Researcher: A tryptophan, set in a helix, is the most distinctive residue of this site on an archaeal PUA domain-containing protein. The binder is a nanobody, and numbering runs sequentially along each chain, with no antibody scheme.

The target sequence is: MSSLSKLEEPSPIDQRMLVALVRMQFGEPFGAWLESSIDTMKVERSMKTGKIKYLHGSNGIFLVLRPTDGFFTLTIDAAILLNELEANAMENGITILTEVASFIKDGRNVFAKHVVNPNPGIQPLQELYVCDEERNVLAVGKAIISGTEMATLSRGVAVKTRHGIDA

The starting nanobody is: QVQLVESGGGLVQPRGSLRLSCAASGFTIRYYPMSWYRQAPGKEREMVSTISSDGSSTNYSDSVKGRFTISRDNAKNTVYLHMNSLKPEDTAVYYCNAEGRPDAPWGQGTQVTVSS

Backbone model:
Amino acid sequence: MSSLSKLEEPSPIDQRMLVALVRMQFGEPFGAWLESSIDTMKVERSMKTGKIKYLHGSNGIFLVLRPTDGFFTLTIDAAILLNELEANAMENGITILTEVASFIKDGRNVFAKHVVNPNPGIQPLQELYVCDEERNVLAVGKAIISGTEMATLSRGVAVKTRHGIDA
Amino acid sequence: QVQLVESGGGLVQPRGSLRLSCAASGFTIRYYPMSWYRQAPGKEREMVSTISSDGSSTNYSDSVKGRFTISRDNAKNTVYLHMNSLKPEDTAVYYCNAEGRPDAPWGQGTQVTVSS
């Protein structure tokens, strides 16, 4: 089925809901950005449920809304924007050693030993972007362990990568 | 208020050269791949060149490869297109774009005209 026939302007209620959800999950910088930008975006609904599934920017799908719990997953494009908005305080991302960046770009999981100075507020299952030491976005995925555990463990997976920028 | 402003176009003779600039405001280009596109009258907008966020990778359409060079200066928040060996077929309005930025700021572009 063509997704173009399903793209529609978000209603005022949809706009308020999407901004609120982004603000809740990702914080005020992303919430405020979306509030100012939502009128340039389109929504696509699930054909099964009629609920919003995708938030589209000019270049295609920007955010994916999970139907069961109302949490978003990041596209690479959304991760790049979120990383920019968080330039002064990384709340929804991690930094890894540049020496392993090529593996992460290919979609490999992030090991705790490669994580640099993780935010201790990171929670398991949190949606994250992954950067190298120069803040180039490499991938998106979810935390497996807390930020505190990432800082103290010498082995094990820290982030299960969903999509690397070269994969 | 995200904005991209193209400049540096003009009238030039065949085999001449031009340097285009694209200044961004309201966001930093540092994190984004940047591209140049062009649109001739009656034609679709087409990709000319792309440069990765850190400048390490560039790509060019076949029609400009070897003649045009894309570059970026992240400290000045500016992207450039150095155009050499210009041909009448290069006549178009040139635009830059931040790839993947969902609020898609197209500027007014800059006209390049290659006379015969």
């Amino acid at each position: 089925m063509s997704s173009l026939s399903k793209l529609e302007e978000p209603s005022p209620i949809d706009q308020r809901m999407l901004v609120a959800l982004v603000r809740m999950q990702f914080g005020e910088p992303f919430g405020a950005w979306l509030e100012s930008s939502i009128d340039t975006m389109k929504v696509e609904r699930s054909m099964k449920t009629g609920k919003i599934k995708y938030l589209h920017g000019s270049n295609g799908i920007f955010l994916v809304l999970r139907p069961t719990d109302g949490f978003f997953t990041l596209t690479i494009d959304a991760a790049i924007l979120l990383n920019e908005l968080e330039a002064n305080a990384m709340e929804n991302g991690i930094t890894i050693l540049t020496e392993v960046a090529s593996f992460i770009k290919d979609g490999r999981n992030v090991f705790a030993k490669h994580v640099v100075n993780p935010n201790p507020g990171i929670q398991p299952l949190q949606e994250l972007y992954v950067c190298d030491e120069e803040r180039n976005v490499l991938a998106v995925g979810k935390a497996i362990i807390s930020g505190t555990e990432m800082a103290t463990l010498s082995r094990g997976v820290a982030v299960k990568t969903r999509h690397g920028i070269d994969a | 208020q995200v904005q991209l402003v193209e400049s540096g176009g003009g009238l030039v003779q065949p085999r001449g050269s031009l340097r285009l600039s694209c200044a961004a405001s309201g966001f930093t280009i540092r994190y984004y791949p940047m591209s140049w596109y062009r649109q001739a009258p009656g034609k679709e907008r087409e990709m000319v060149s792309t440069i990765s966020s850190d400048g390490s990778s560039t790509n060019y359409s076949d029609s400009v490869k070897g003649r045009f060079t894309i570059s970026r200066d992240n400290a000045k928040n500016t992207v450039y297109l150095h155009m050499n060996s210009l041909k009448p077929e290069d006549t178009a309005v040139y635009y830059c774009n931040a790839e993947g930025r969902p609020d898609a700021p197209w500027g007014q572009g800059t006209q390049v005209t290659v006379s015969s």

Modeller: All the structures and binding effects here are predicted by computation, not measured.

Researcher: In the nanobody's CDR1, T28 packs against the target's E84 and hydrogen-bonds to it through the backbone. What does T28->D do?

Modeller: The predicted effect is positive, and this design becomes the baseline. D28 keeps the backbone bond but loses the packing. These contacts do not explain the gain.

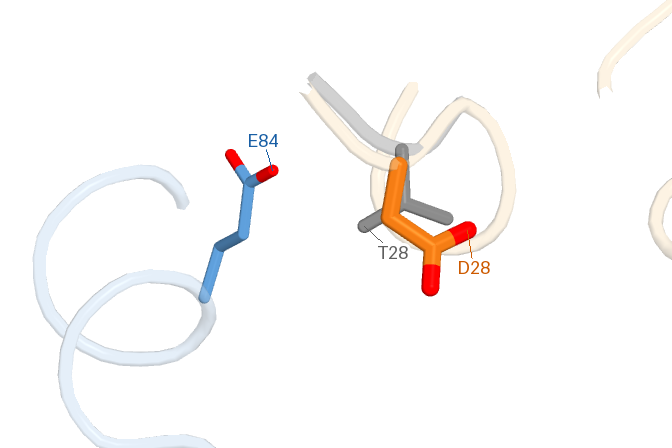
T28->D beside target E84, with the old side chain gray, the new one orange and target residues blue. These views use one predicted model apiece and draw its polar contacts as dashes; a bond that most other predictions lack is treated as absent in the text.

Researcher: R101, in CDR3, forms a salt bridge with target E84. How does R101->G fare?

Modeller: It is predicted to bind far more weakly, so R101 stays. No reliable pose emerges. Glycine removes the charge pairing and makes the loop more flexible, and either could matter.

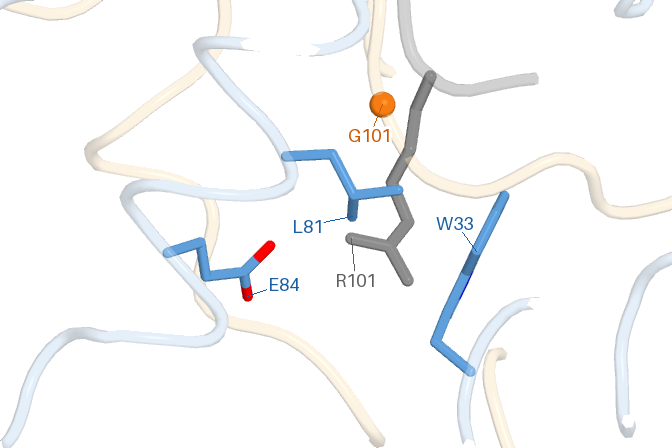
R101->G overlaid on the baseline pose, with target W33, L81 and E84.

Researcher: CDR1's Y31 rests against target N83 and E84, while CDR3's G100 grazes target N59 and D77. What about Y31->K with G100->A?

Modeller: The pair is computed to be strongly unfavorable and is dropped. The binder's placement becomes uncertain. Losing the aromatic ring or crowding the glycine's position could be responsible.

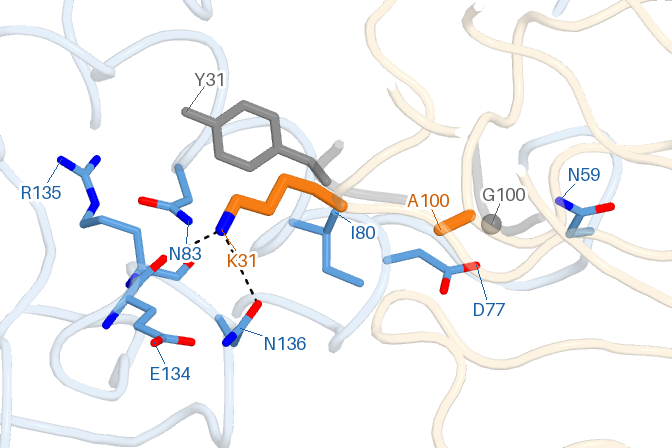
Y31->K and G100->A among target residues including N59, D77, I80 and N83.

Researcher: D103 in CDR3 packs on the target's tryptophan, W33, and hydrogen-bonds to it. And D103->T?

Modeller: The predicted effect is strongly negative, with no dependable pose, so D103 remains. Threonine is uncharged and branches close to the backbone, so it may not reproduce aspartate's fit against the indole ring.

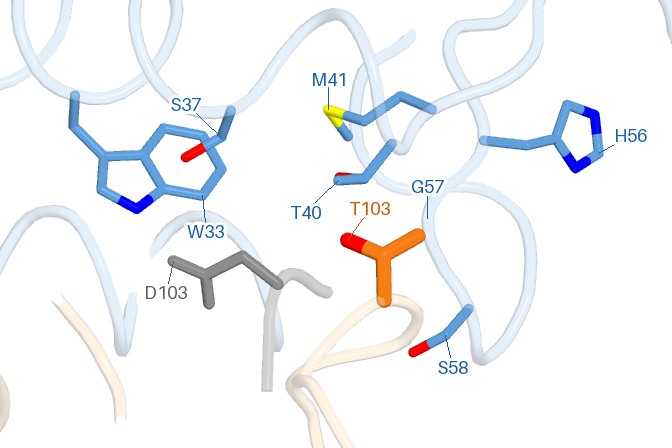
D103->T superimposed on the baseline pose, near target W33, S37 and T40.

Researcher: CDR3's E99 only brushes target N59. What happens with E99->Q?

Modeller: This design is predicted to bind much more weakly and is set aside. It has no convincing pose, a result that such a slight contact does not explain.

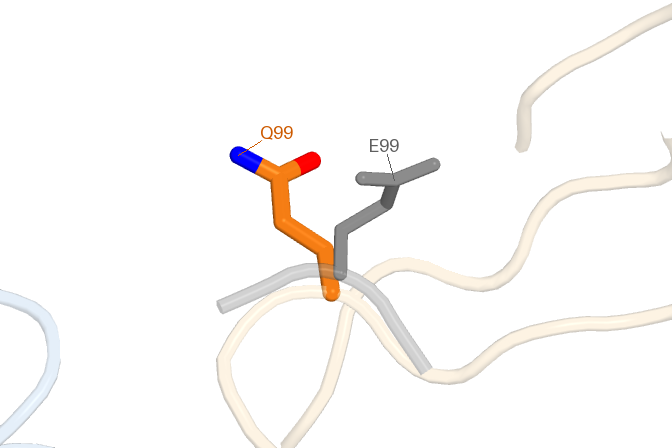
E99->Q overlaid on the baseline pose, with no target residue close enough to be drawn.

Researcher: The binder's D28 and R101 both meet target E84, through a backbone bond and a salt bridge respectively. Suppose we combine D28->Y and R101->Q?

Modeller: That is computed to be highly unfavorable, and the baseline stands. The complex is not reliably placed. Neutral glutamine cannot form the salt bridge, a plausible cause, though the bulky tyrosine may contribute.

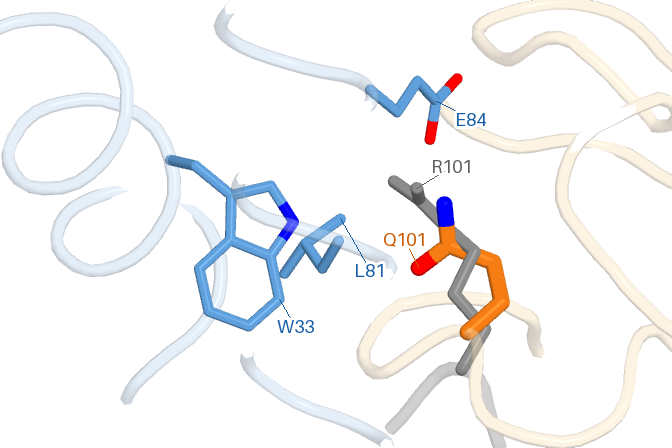
R101->Q from this pair, laid over the baseline pose with target W33, L81 and E84.

Researcher: What if R101->F alone puts an aromatic ring in place of the arginine that pairs with target E84?

Modeller: Much weaker binding is predicted, again without a trustworthy pose, and we keep arginine. Every replacement so far removes the positive charge, which suggests that this baseline needs a cation facing E84, and that bulk is no substitute.

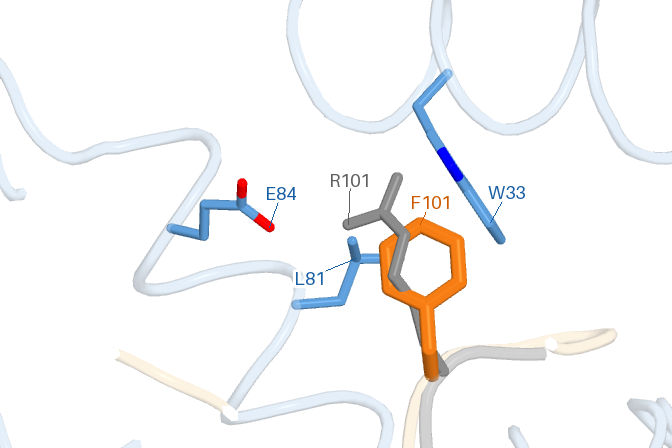
R101->F superimposed on the baseline pose, with target W33, L81 and E84.

Researcher: How does D28->P compare, given the binder's backbone bond from that position to target E84?

Modeller: The predicted effect is about neutral, so D28 stays. Proline has no backbone NH to donate and packs on E84 instead, while the binder's Y31 loses its packing on target N83. That backbone bond appears dispensable.

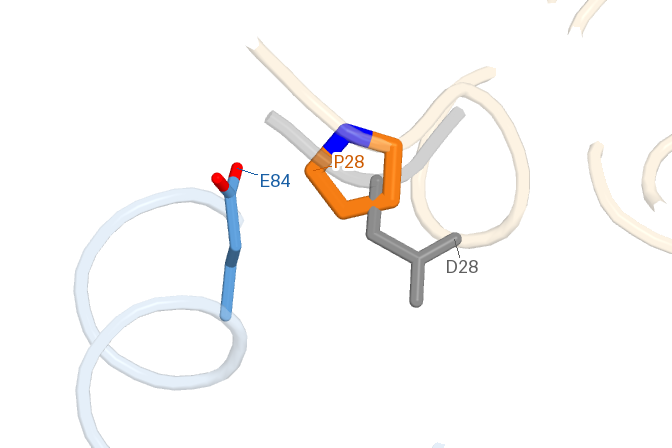
D28->P next to target E84.

Researcher: Return to the binder's Y31, against target N83 and E84, and G100, lightly touching N59 and D77. What of Y31->E with G100->A?

Modeller: The predicted effect is sharply negative, the pose is unresolved, and neither substitution is kept. Opposite charges at position 31 give similar results, which points toward what the two designs share: the lost tyrosine or the added methyl at 100.

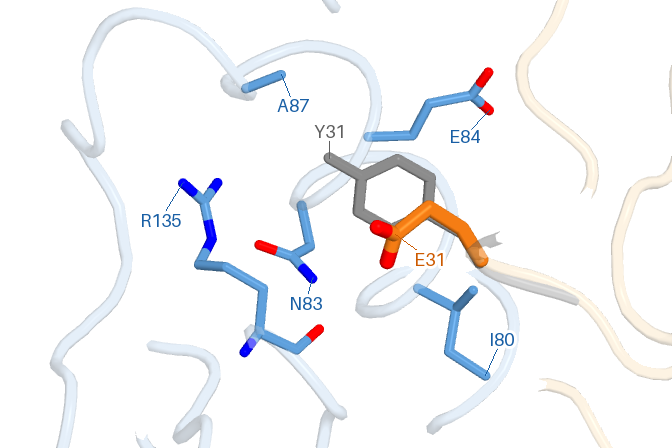
Y31->E from this pair, overlaid on the baseline pose near target I80, N83 and E84.

Researcher: CDR1's Y32 packs on target I80 and E84 and hydrogen-bonds to E84, and the binder's E99 just reaches N59. What do Y32->R and E99->Q do together?

Modeller: The design is predicted to bind more tightly and becomes the baseline. R32 forms a salt bridge with E84, and Q99 packs on I80. The binder also gains a hydrogen bond from N97 to target N59, and backbone bonds from G100 to D77 and from A104 to S58. It gives up R101's salt bridge, D28's backbone bond and Y31's packing on N83.

The job of pairing with E84 thus passes from one arginine to another, and CDR3 seems to settle differently. Since E99->Q alone is strongly unfavorable in the predictions, its effect may depend on R32, but no design tests Y32->R alone.

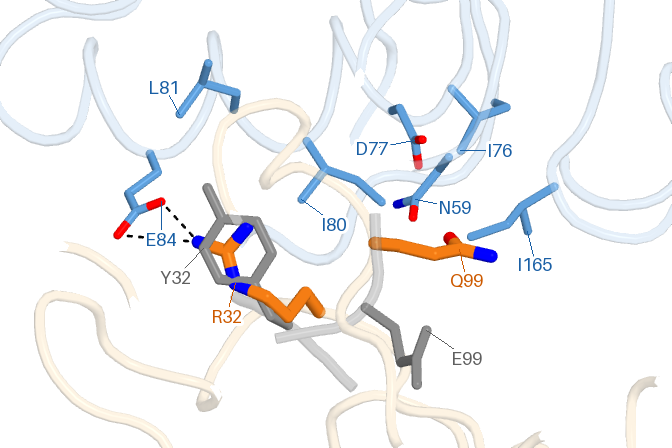
Y32->R and E99->Q with target residues including N59, D77, I80 and E84.

Researcher: The binder's G100 now bonds to target D77. P102, also in CDR3, packs on target W33, M41 and F62, and its backbone hydrogen-bonds to S58. What about G100->Y plus P102->G?

Modeller: This is computed to be very unfavorable and is discarded. No credible pose is found. Glycine would leave that hydrophobic cluster uncovered and relax the loop, while tyrosine may not fit at 100. Their effects cannot be separated.

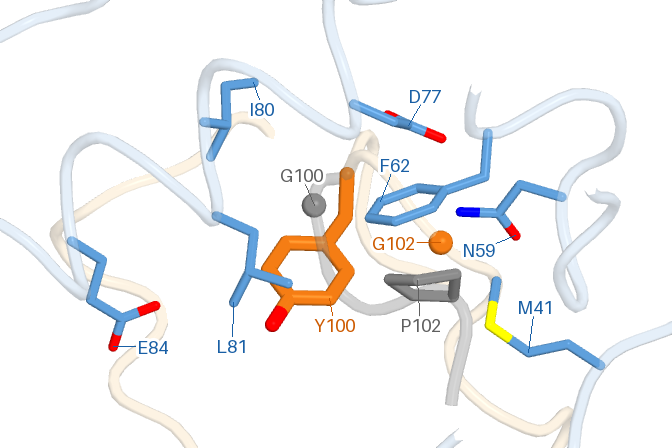
G100->Y and P102->G laid over the baseline pose, near target M41, F62 and D77.

Researcher: CDR1's P33 skims target I80, and the binder's Q99 packs on it. How do P33->N and Q99->L fare?

Modeller: The pair is predicted to bind far more weakly, leaving the baseline unchanged and giving no dependable pose. Leucine might seem suited to an isoleucine neighbor, but losing proline's rigidity or glutamine's polar tip could outweigh that.

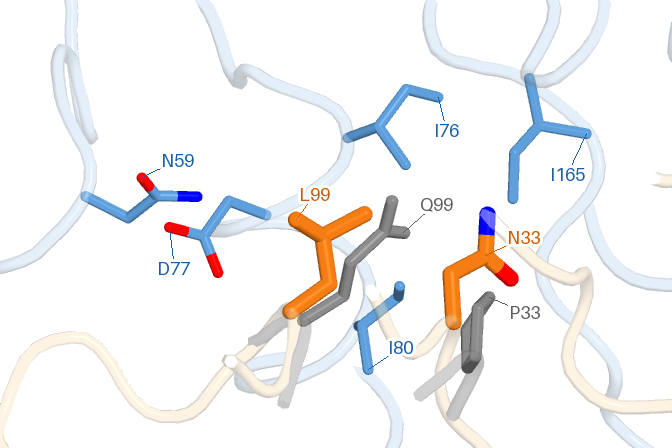
P33->N and Q99->L with target residues including I76, D77 and I80.

Researcher: In CDR2, S53 hydrogen-bonds to target N136, and CDR3's A104 makes its backbone bond to S58. What follows from S53->K with A104->L?

Modeller: The combination is computed to be favorable, and it is carried forward as the baseline. K53 packs on N136 and hydrogen-bonds to the backbone of target E134 and R135, while L104 retains the bond to S58. Lysine's length and amino group plausibly suit that loop's carbonyls, though leucine may share the credit.

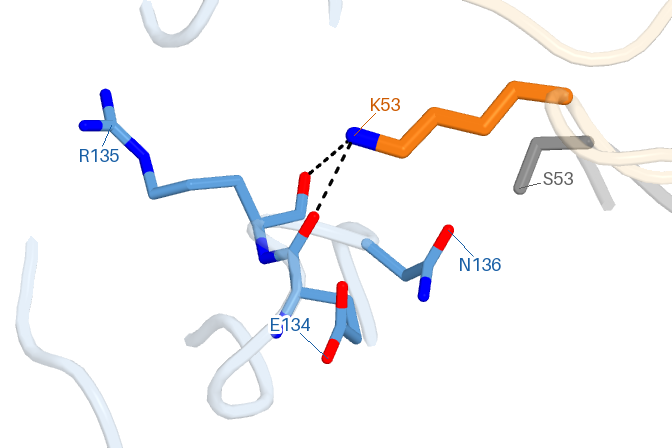
S53->K beside target E134, R135 and N136.

Researcher: In this baseline, the binder's P33 packs on target I80. What does P33->A do?

Modeller: The predicted effect is negative, so proline stays. A33 makes no lasting contact with the target, and the binder's framework residue W106 loses its packing on target N59. The proline ring probably provides both nonpolar surface and local shape.

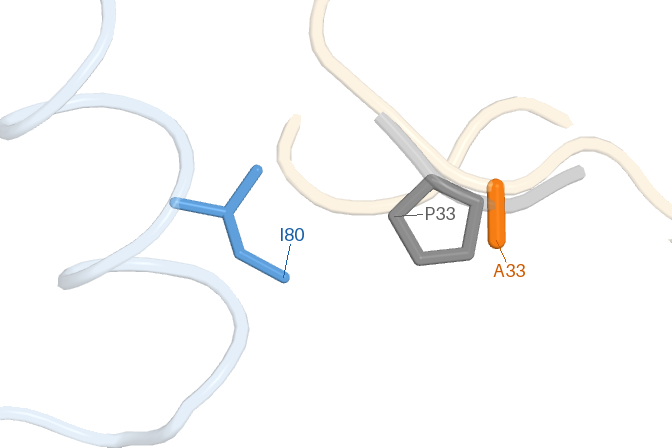
P33->A next to target I80.

Researcher: The binder's P102 covers target W33, M41 and F62 and bonds to S58, while D103 packs on W33 and T40. What about P102->K with D103->E?

Modeller: Binding is predicted to be much weaker, with no reliable pose, and both are rejected. A flexible, charged lysine seems ill suited to the hydrophobic cluster, and the longer glutamate may also disturb the fit.

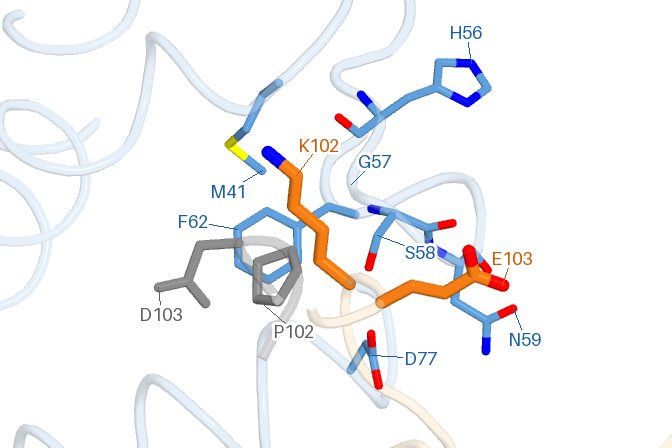
P102->K and D103->E overlaid on the baseline pose, near target M41, S58 and F62.

Researcher: Which design is best overall?

Modeller: The one carrying T28->D, Y32->R, S53->K, E99->Q and A104->L. It is predicted to bind far more tightly than the start, with a confidently modelled interface.

Its sequence is: QVQLVESGGGLVQPRGSLRLSCAASGFDIRYRPMSWYRQAPGKEREMVSTISKDGSSTNYSDSVKGRFTISRDNAKNTVYLHMNSLKPEDTAVYYCNAQGRPDLPWGQGTQVTVSS

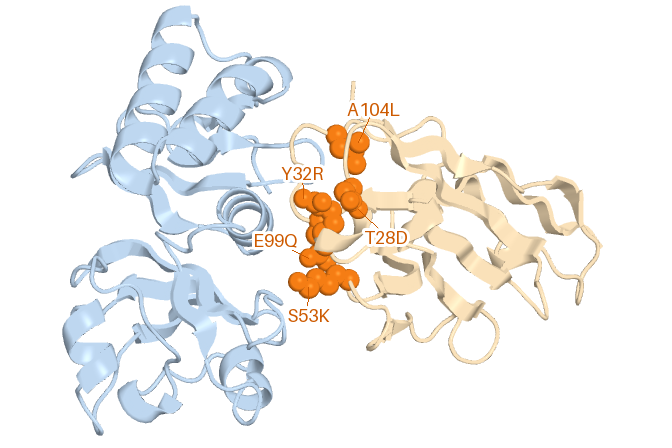
The whole final complex, with the target pale blue, the binder pale orange and the side chains that differ from the start as orange spheres.

Researcher: What does this target want from a binder?

Modeller: The predictions favor an arginine facing the target's E84, supplied here by binder position 32, with Y31 packing alongside. They favor proline at 102 against the target's W33, M41 and F62, and aspartate at 103 against W33 and T40. The target's I80 is covered by the binder's P33 and Q99.

Around that core, they favor backbone hydrogen bonds from binder positions 102 and 104 to target S58, and from G100 to D77, with the binder's W106 against N59. A long donor such as lysine at 53 appears to suit the target's E134 to N136 loop. Position 28 accepts aspartate or proline.

The predictions argue against leaving E84 without a positive partner, trimming the binder's P33 or swapping D103 for threonine. Replacing its Y31, G100 or P102 also looks risky, although that evidence comes only from paired substitutions.